# Nanobody mutants against a Halobacteriales ArsR family regulator

The target is an ArsR family transcriptional regulator from Halobacteriales.

Target sequence: MSPPEGDLATPPLAQVFVYPARVKFLAVLADNPNESFSATELAEHAGTAASTWTSHRDDLLELELVDEIDTEGAYSEYSLAPTAHAQLLRQLSEDLDAVLYELNDPVSDAIGGFAQ

Starting nanobody (VHH), numbered sequentially: EVQLVESGGGLVQPGGSLRLSCAASGFTFSDFRIYWVRQAPGKGLEWVATIKKDGDKKYYVDSVKGRFTISRDNAKKSLYLQMNSLRAEDTAVYYCARIPPRDPDSGAGRELFGYRGQGTLVTVSS

Computed backbone of the complex, before any changes:
Amino acid sequence: MSPPEGDLATPPLAQVFVYPARVKFLAVLADNPNESFSATELAEHAGTAASTWTSHRDDLLELELVDEIDTEGAYSEYSLAPTAHAQLLRQLSEDLDAVLYELNDPVSDAIGGFAQ
Amino acid sequence: EVQLVESGGGLVQPGGSLRLSCAASGFTFSDFRIYWVRQAPGKGLEWVATIKKDGDKKYYVDSVKGRFTISRDNAKKSLYLQMNSLRAEDTAVYYCARIPPRDPDSGAGRELFGYRGQGTLVTVSS
Repeated sequence: MSPPEGDLATPPLAQVFVYPARVKFLAVLADNPNESFSATELAEHAGTAASTWTSHRDDLLELELVDEIDTEGAYSEYSLAPTAHAQLLRQLSEDLDAVLYELNDPVSDAIGGFAQ
Repeated sequence: EVQLVESGGGLVQPGGSLRLSCAASGFTFSDFRIYWVRQAPGKGLEWVATIKKDGDKKYYVDSVKGRFTISRDNAKKSLYLQMNSLRAEDTAVYYCARIPPRDPDSGAGRELFGYRGQGTLVTVSS
């Protein structure tokens, strides 16, 4: 990823996560940290067009948030990168899943949950 | 037939060291990245380390960084994990793993650790 000169003041999280589609791809991978997906599978699970994945692929690989898995076939697959910062996304996803479950639990909603 | 055979596990005291080995056969070892994963009693599989085909990039889970070293010898079709400064929480069955072939009838992603051996037990205890 080239450092964007127009983004010199942009905080790293905002720079990385400014695109909703990128967040969707990373969420799929963080929720499935031990799996790899073809471009088509990843786009389908993320609810995007395959061309949207292509638009973000190289940046996500350069950020080392996504890892490209060479296969025996003519195409690549992608997984959550094995880097420390990518693995923090996996941990964050797991933690947020628990928080969101408690907030969306019908019993919690009856007591004054998030979705009142 | 793809085979991965782990060895080198045993009982060791905290602060000790072990060197695990993995012998690979039935595939072109040098074409694949290989993983070490572990499973503590009653827990799921935990990724520990990855080494790319040429050995030029290595990655570690934070809890082992600085203590464990993954390496490979492509000529011998062998993978290694040098484990130093072992702690009780490192107690687990350790597996070397490779991505399995794609199931052409599946739309789901592939499990990265689907091909692995029987494992080798590492017990870190006083």

Nothing here is measured; every structure and every effect on binding is predicted.

## Mutant 1: R110K

Against the template (the best design so far, initially the starting nanobody), R110K likely loses on binding. R110 in CDR3 pairs its backbone with target S36 and forms a salt bridge with target E77. Lysine keeps the charge, yet the mutant has no reliable pose, suggesting that arginine's reach or broad guanidinium group matters.

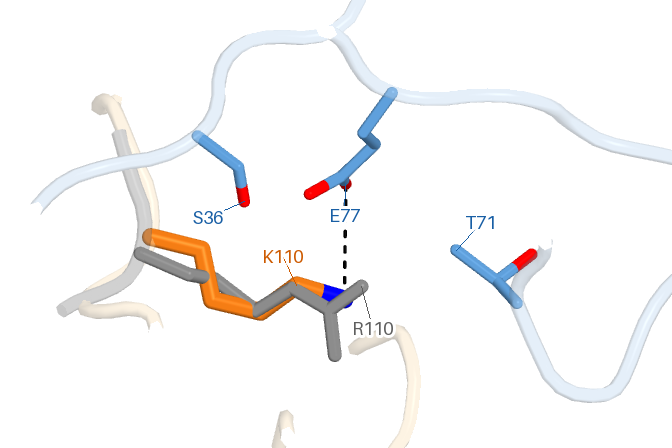
R110K beside target S36, T71 and E77, with the old side chain gray, the new one orange and target residues blue. These views use one predicted model apiece and draw its polar contacts as dashes; the description keeps to bonds found in a majority of the models.

## Mutant 2: I99Y

Carrying I99Y, the binder is predicted to interact far more weakly than the template. I99 in CDR3 only grazes target S36, I69 and E77. A rigid aromatic ring may not fit there, although the mutant's placement is too uncertain to show a clash.

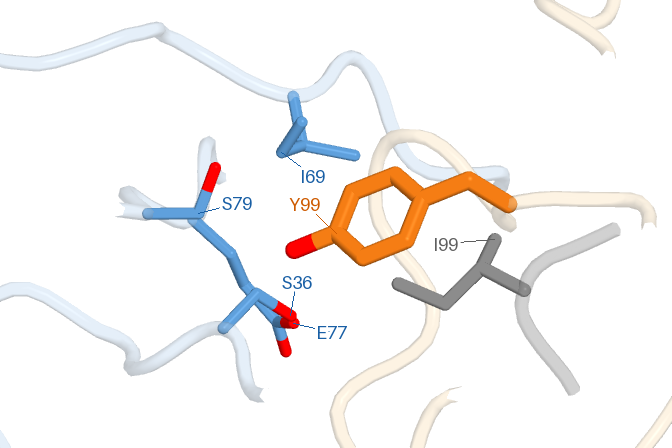
I99Y overlaid on the template's pose, near target S36, I69, E77 and S79.

## Mutant 3: I99W

Relative to the template, I99W makes a much poorer predicted binder. An even larger ring replaces the isoleucine beside target S36, I69 and E77, and again no dependable pose emerges. Light contact at this position apparently does not mean room for an aromatic group.

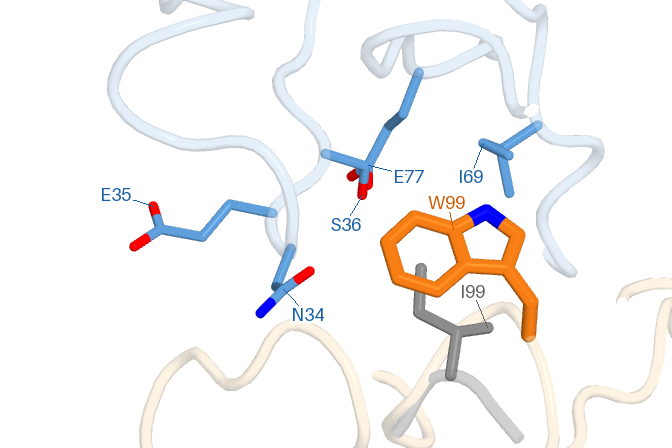
I99W overlaid on the template's pose, near target N34, E35, S36, I69 and E77.

## Mutant 4: L112E

L112E likely loses heavily to the template on binding. L112 in CDR3 rests against target N34, E35 and S36, with a backbone hydrogen bond to N34. The mutant cannot be placed with confidence. Glutamate plausibly gives up leucine's packing while bringing a negative charge close to target E35.

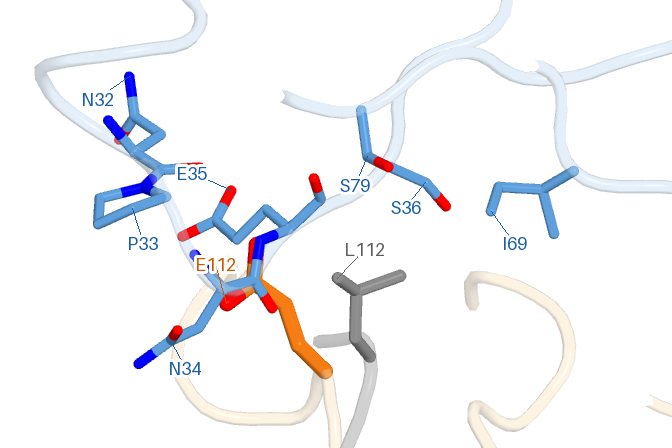
L112E overlaid on the template's pose, with target residues including N34, E35 and S36.

## Mutant 5: R98S and S106R

With R98S and S106R, both in CDR3, the modelled interaction is far weaker than the template's. Binder R98 only brushes target E72, as binder S106 does target E41. These marginal contacts do not explain the loss, and the mutant's pose is uncertain. Either mutation, or both, could be responsible.

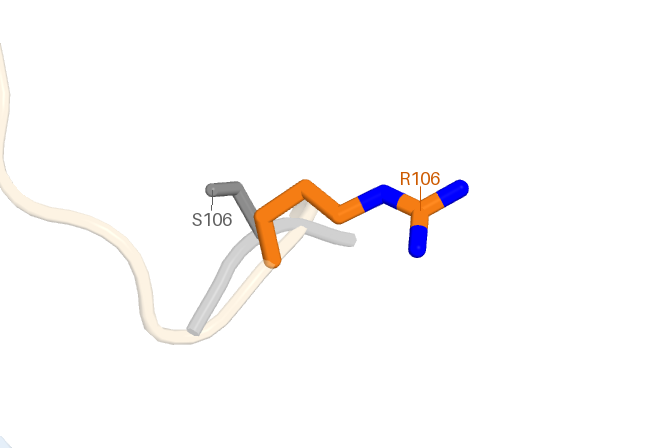
S106R, with no target residue close enough to be drawn.

## Mutant 6: F113E

Compared with the template, F113E is expected to make a far poorer binder. The ring of F113 in CDR3 lies against target N34, whereas the mutant has no well-defined binding position. A carboxylate is costly to strip of water and probably a poor substitute for that flat, nonpolar surface.

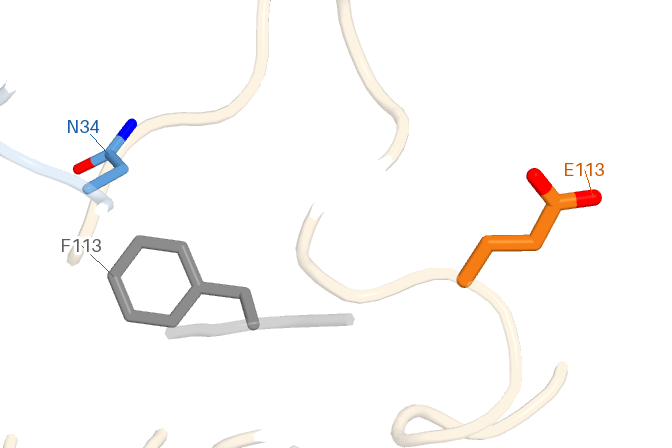
F113E overlaid on the template's pose, beside target N34.

## Mutant 7: F32K and I99K

Against the template, F32K with I99K likely ties on binding. In CDR1, F32 has no consistent contact, and K32 just reaches target E72. In CDR3, K99 turns isoleucine's glancing contacts into packing against target I69 and a salt bridge with target E77. Flexible lysine seems to fit where the rings may not.

Binder T50 gains contact with target P82, while binder R110 trades its salt bridge with target E77 for packing and a salt bridge with target E35. These shifts may cancel out. Neither mutation is kept.

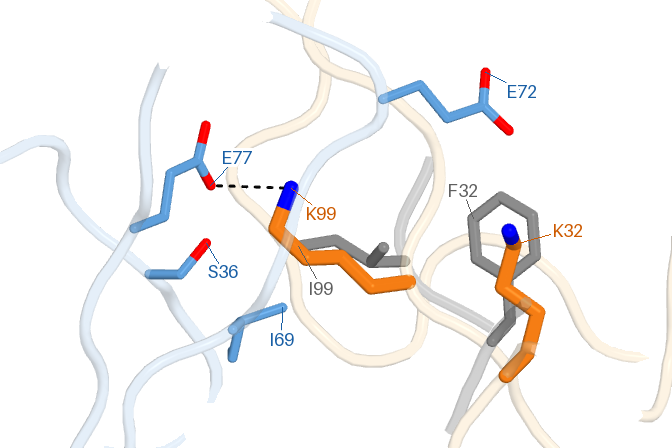
I99K and F32K with target S36, I69, E72 and E77.

## Mutant 8: R110E

Carrying R110E, the binder has a far weaker computed interaction than the template. R110 bonds to the backbone of target S36 and pairs with target E77, which glutamate would be expected to repel. No trustworthy pose results. The loss exceeds that with lysine, suggesting that both charge and shape count here.

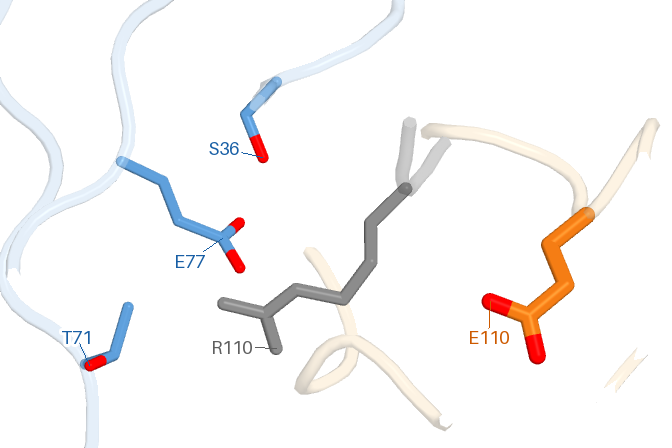
R110E overlaid on the template's pose, near target S36, T71 and E77.

## Mutant 9: S106D and R110K

Relative to the template, S106D with R110K makes a poorer predicted binder. Aspartate replaces a serine that skims target E41, and lysine replaces the arginine bound to target S36 and E77. The new contacts are unresolved. R110K alone fares similarly, so it could account for the loss, with no evident rescue by S106D.

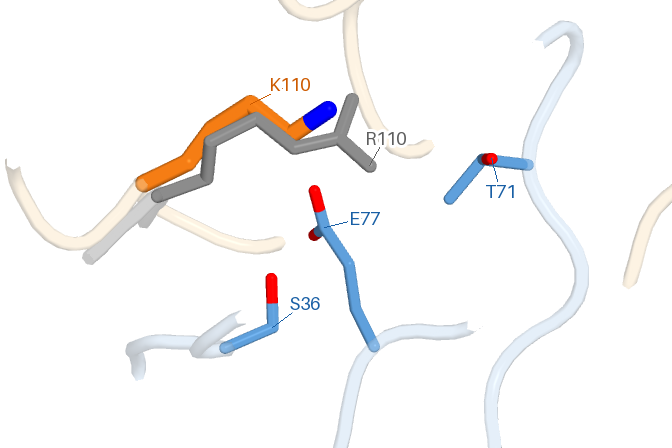
R110K with target S36, T71 and E77.

## Mutant 10: R98Q and F113W

R98Q with F113W likely loses to the template by a wide margin. Binder R98 lightly touches target E72, and binder F113 leans on target N34; the mutant has no convincing pose. Tryptophan may be too bulky, or R98, also replaced in mutant 5, may support CDR3's shape. The effects cannot be separated, and the starting nanobody remains the template.

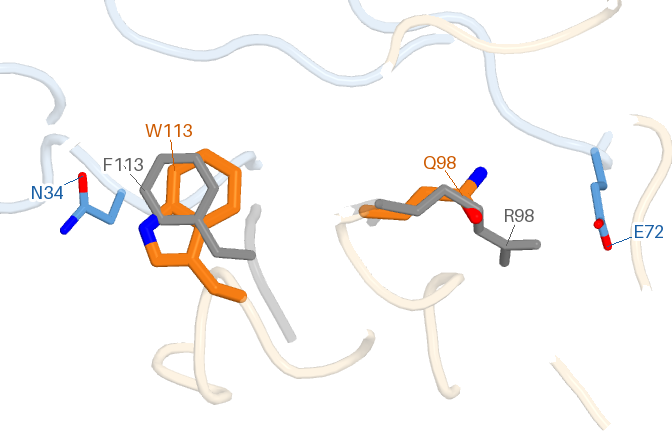
F113W and R98Q overlaid on the template's pose, with target N34 and E72.

## Mutant 11: R102H and E111S

With R102H and E111S, both in CDR3, the predicted interaction is stronger than the template's. R102 forms salt bridges with target E41 and E77, and both hydrogen-bonds to and rests on target Y75. The more compact H102 hydrogen-bonds to the same glutamates and sits against E77. Binder R110 also gains packing on target E77.

S111, like E111, only skims target N34 and E35, but removing the negative charge may ease repulsion from E35. Neither mutation can be credited alone, and both enter the template.

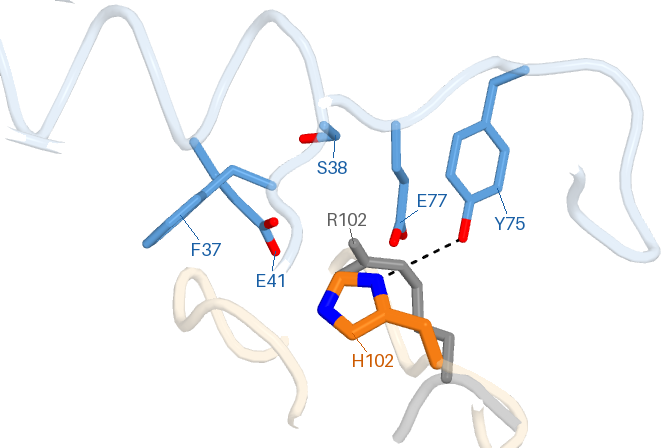
R102H with target F37, S38, E41, Y75 and E77.

## Mutant 12: Y35I

Relative to the new template, Y35I is expected to make a poorer binder. Y35 in CDR1 makes only faint contact with target I69, too little to explain the result, and the mutant's pose is unreliable. The tyrosine may instead support neighbouring binder loops, and it stays.

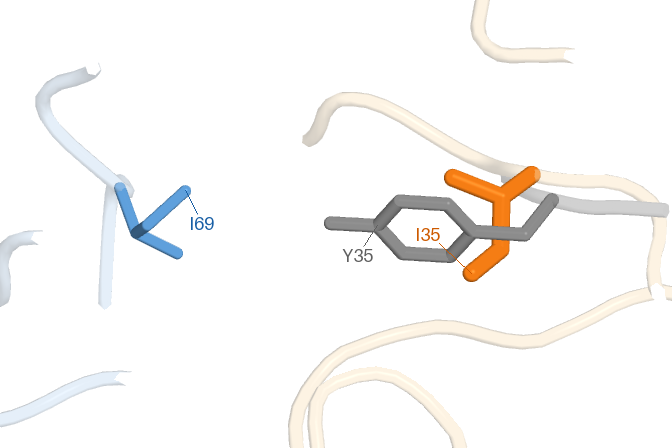
Y35I beside target I69.

## Mutant 13: K53Y

Against the template, K53Y likely loses on binding. K53 in CDR2 forms a salt bridge with target D70 in the starting design but only grazes it in this template, as does Y53 in the mutant. Binder H102 also loses its hydrogen bond to target E41. That change, or the missing positive charge near D70, may explain the decline. K53 is retained.

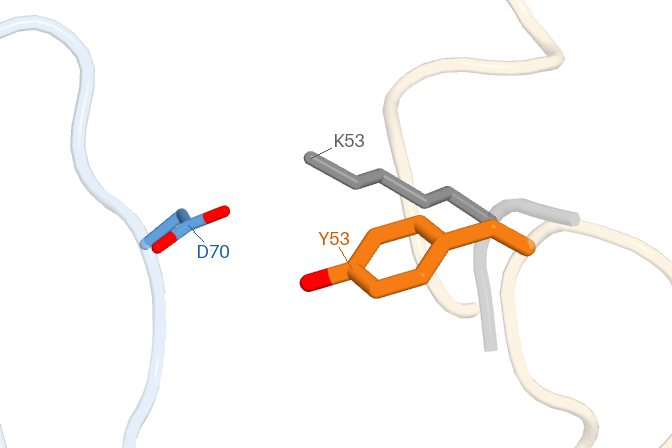
K53Y beside target D70.

## Mutant 14: R33D

Carrying R33D, the binder is modelled to interact more strongly than the template. R33 in CDR1 forms a salt bridge with target D67, hydrogen-bonds to the backbone of target E68 and lies against target I69. D33 gives these up and sits near the like charge of D67, while binder K57 loses its salt bridge with target E64. The contacts would suggest a loss and do not explain the gain. R33D joins the template.

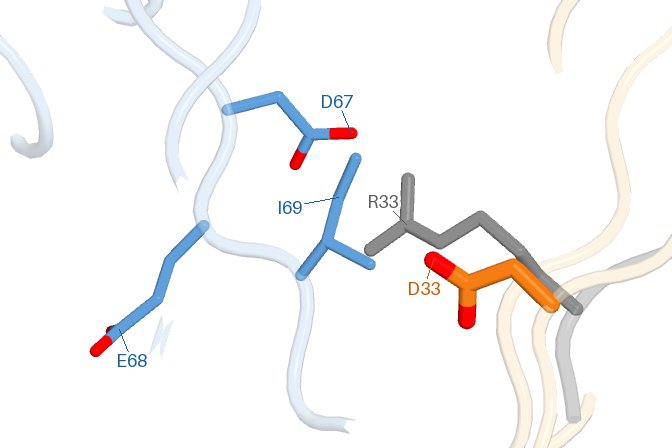
R33D with target D67, E68 and I69.

## Mutant 15: F113T

Compared with the template, F113T makes a far poorer predicted binder. Phenylalanine's packing against target N34 disappears, with threonine making no stable contact, and binder H102 loses its packing on target Y75. As with F113E, losing the phenyl ring appears costly, so F113 stays.

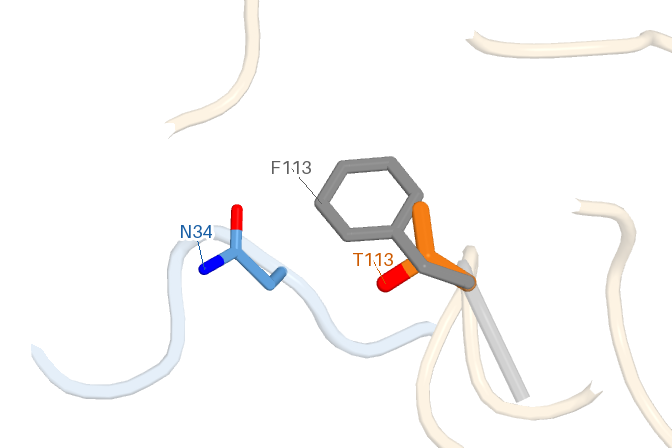
F113T beside target N34.

## Mutant 16: P100G

Against the template, P100G likely wins on binding. Neither residue at this CDR3 position holds a steady contact with the target, but contacts shift along the loop. The backbone of binder G109 gains a hydrogen bond to target E35, and binder R110 gains a salt bridge with target E72 and a hydrogen bond to target Y75. Binder H102 loses its packing on Y75 and its hydrogen bond to target E77.

Replacing rigid proline with glycine may let the loop settle more favorably. P100G is carried forward.

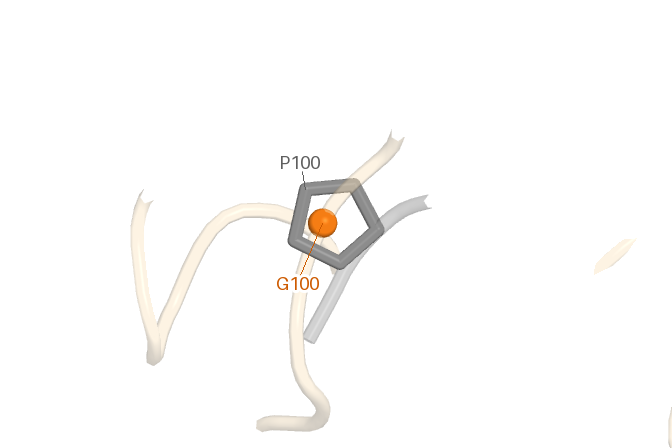
P100G, with no target residue close enough to be drawn.

## The final design

Mutant 16 ranks best overall, carrying R33D, P100G, R102H and E111S. It is predicted to bind far better than the starting nanobody, and its interface is modelled with confidence.

Final sequence: EVQLVESGGGLVQPGGSLRLSCAASGFTFSDFDIYWVRQAPGKGLEWVATIKKDGDKKYYVDSVKGRFTISRDNAKKSLYLQMNSLRAEDTAVYYCARIGPHDPDSGAGRSLFGYRGQGTLVTVSS

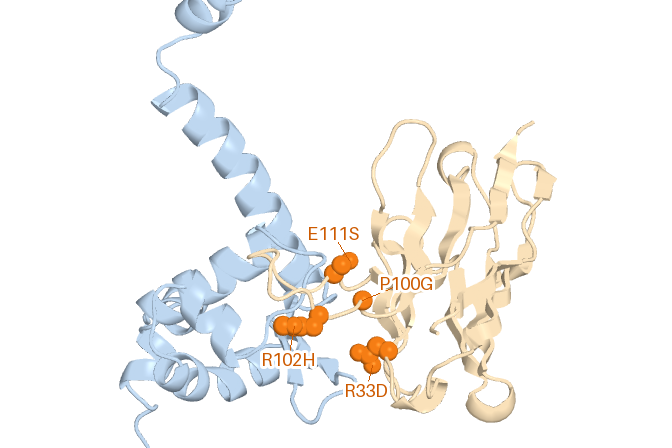
The final complex, with the target pale blue, the binder pale orange and side chains that differ from the start as orange spheres.

## What this target wants from a binder

The predictions favor a CDR3 that follows the target loop from N34 to S36 through backbone hydrogen bonds and offers hydrogen-bond donors to the surrounding glutamates. Binder position 110 favors arginine, which reaches target E72, Y75 and E77. Leucine at 112 and phenylalanine at 113 supply nonpolar packing around target N34. Glycine is preferred to proline at 100, and histidine at 102 with serine at 111 is favored as a pair.

Outside CDR3, binder K52 and K53 pair with target D67 and D70, while binder W47 and Y59 rest on target P82. Of these, only position 53 is varied, and lysine outranks tyrosine. In CDR1, tyrosine outranks isoleucine at 35 and aspartate outranks arginine at 33, so more positive charge is not always favored on this acidic surface.

The predictions argue against aromatic rings at binder position 99, lysine or glutamate at 110, glutamate at 112, and glutamate or threonine at 113. Replacing binder R98 or introducing S106R or F113W also looks risky, though that evidence comes only from double mutants.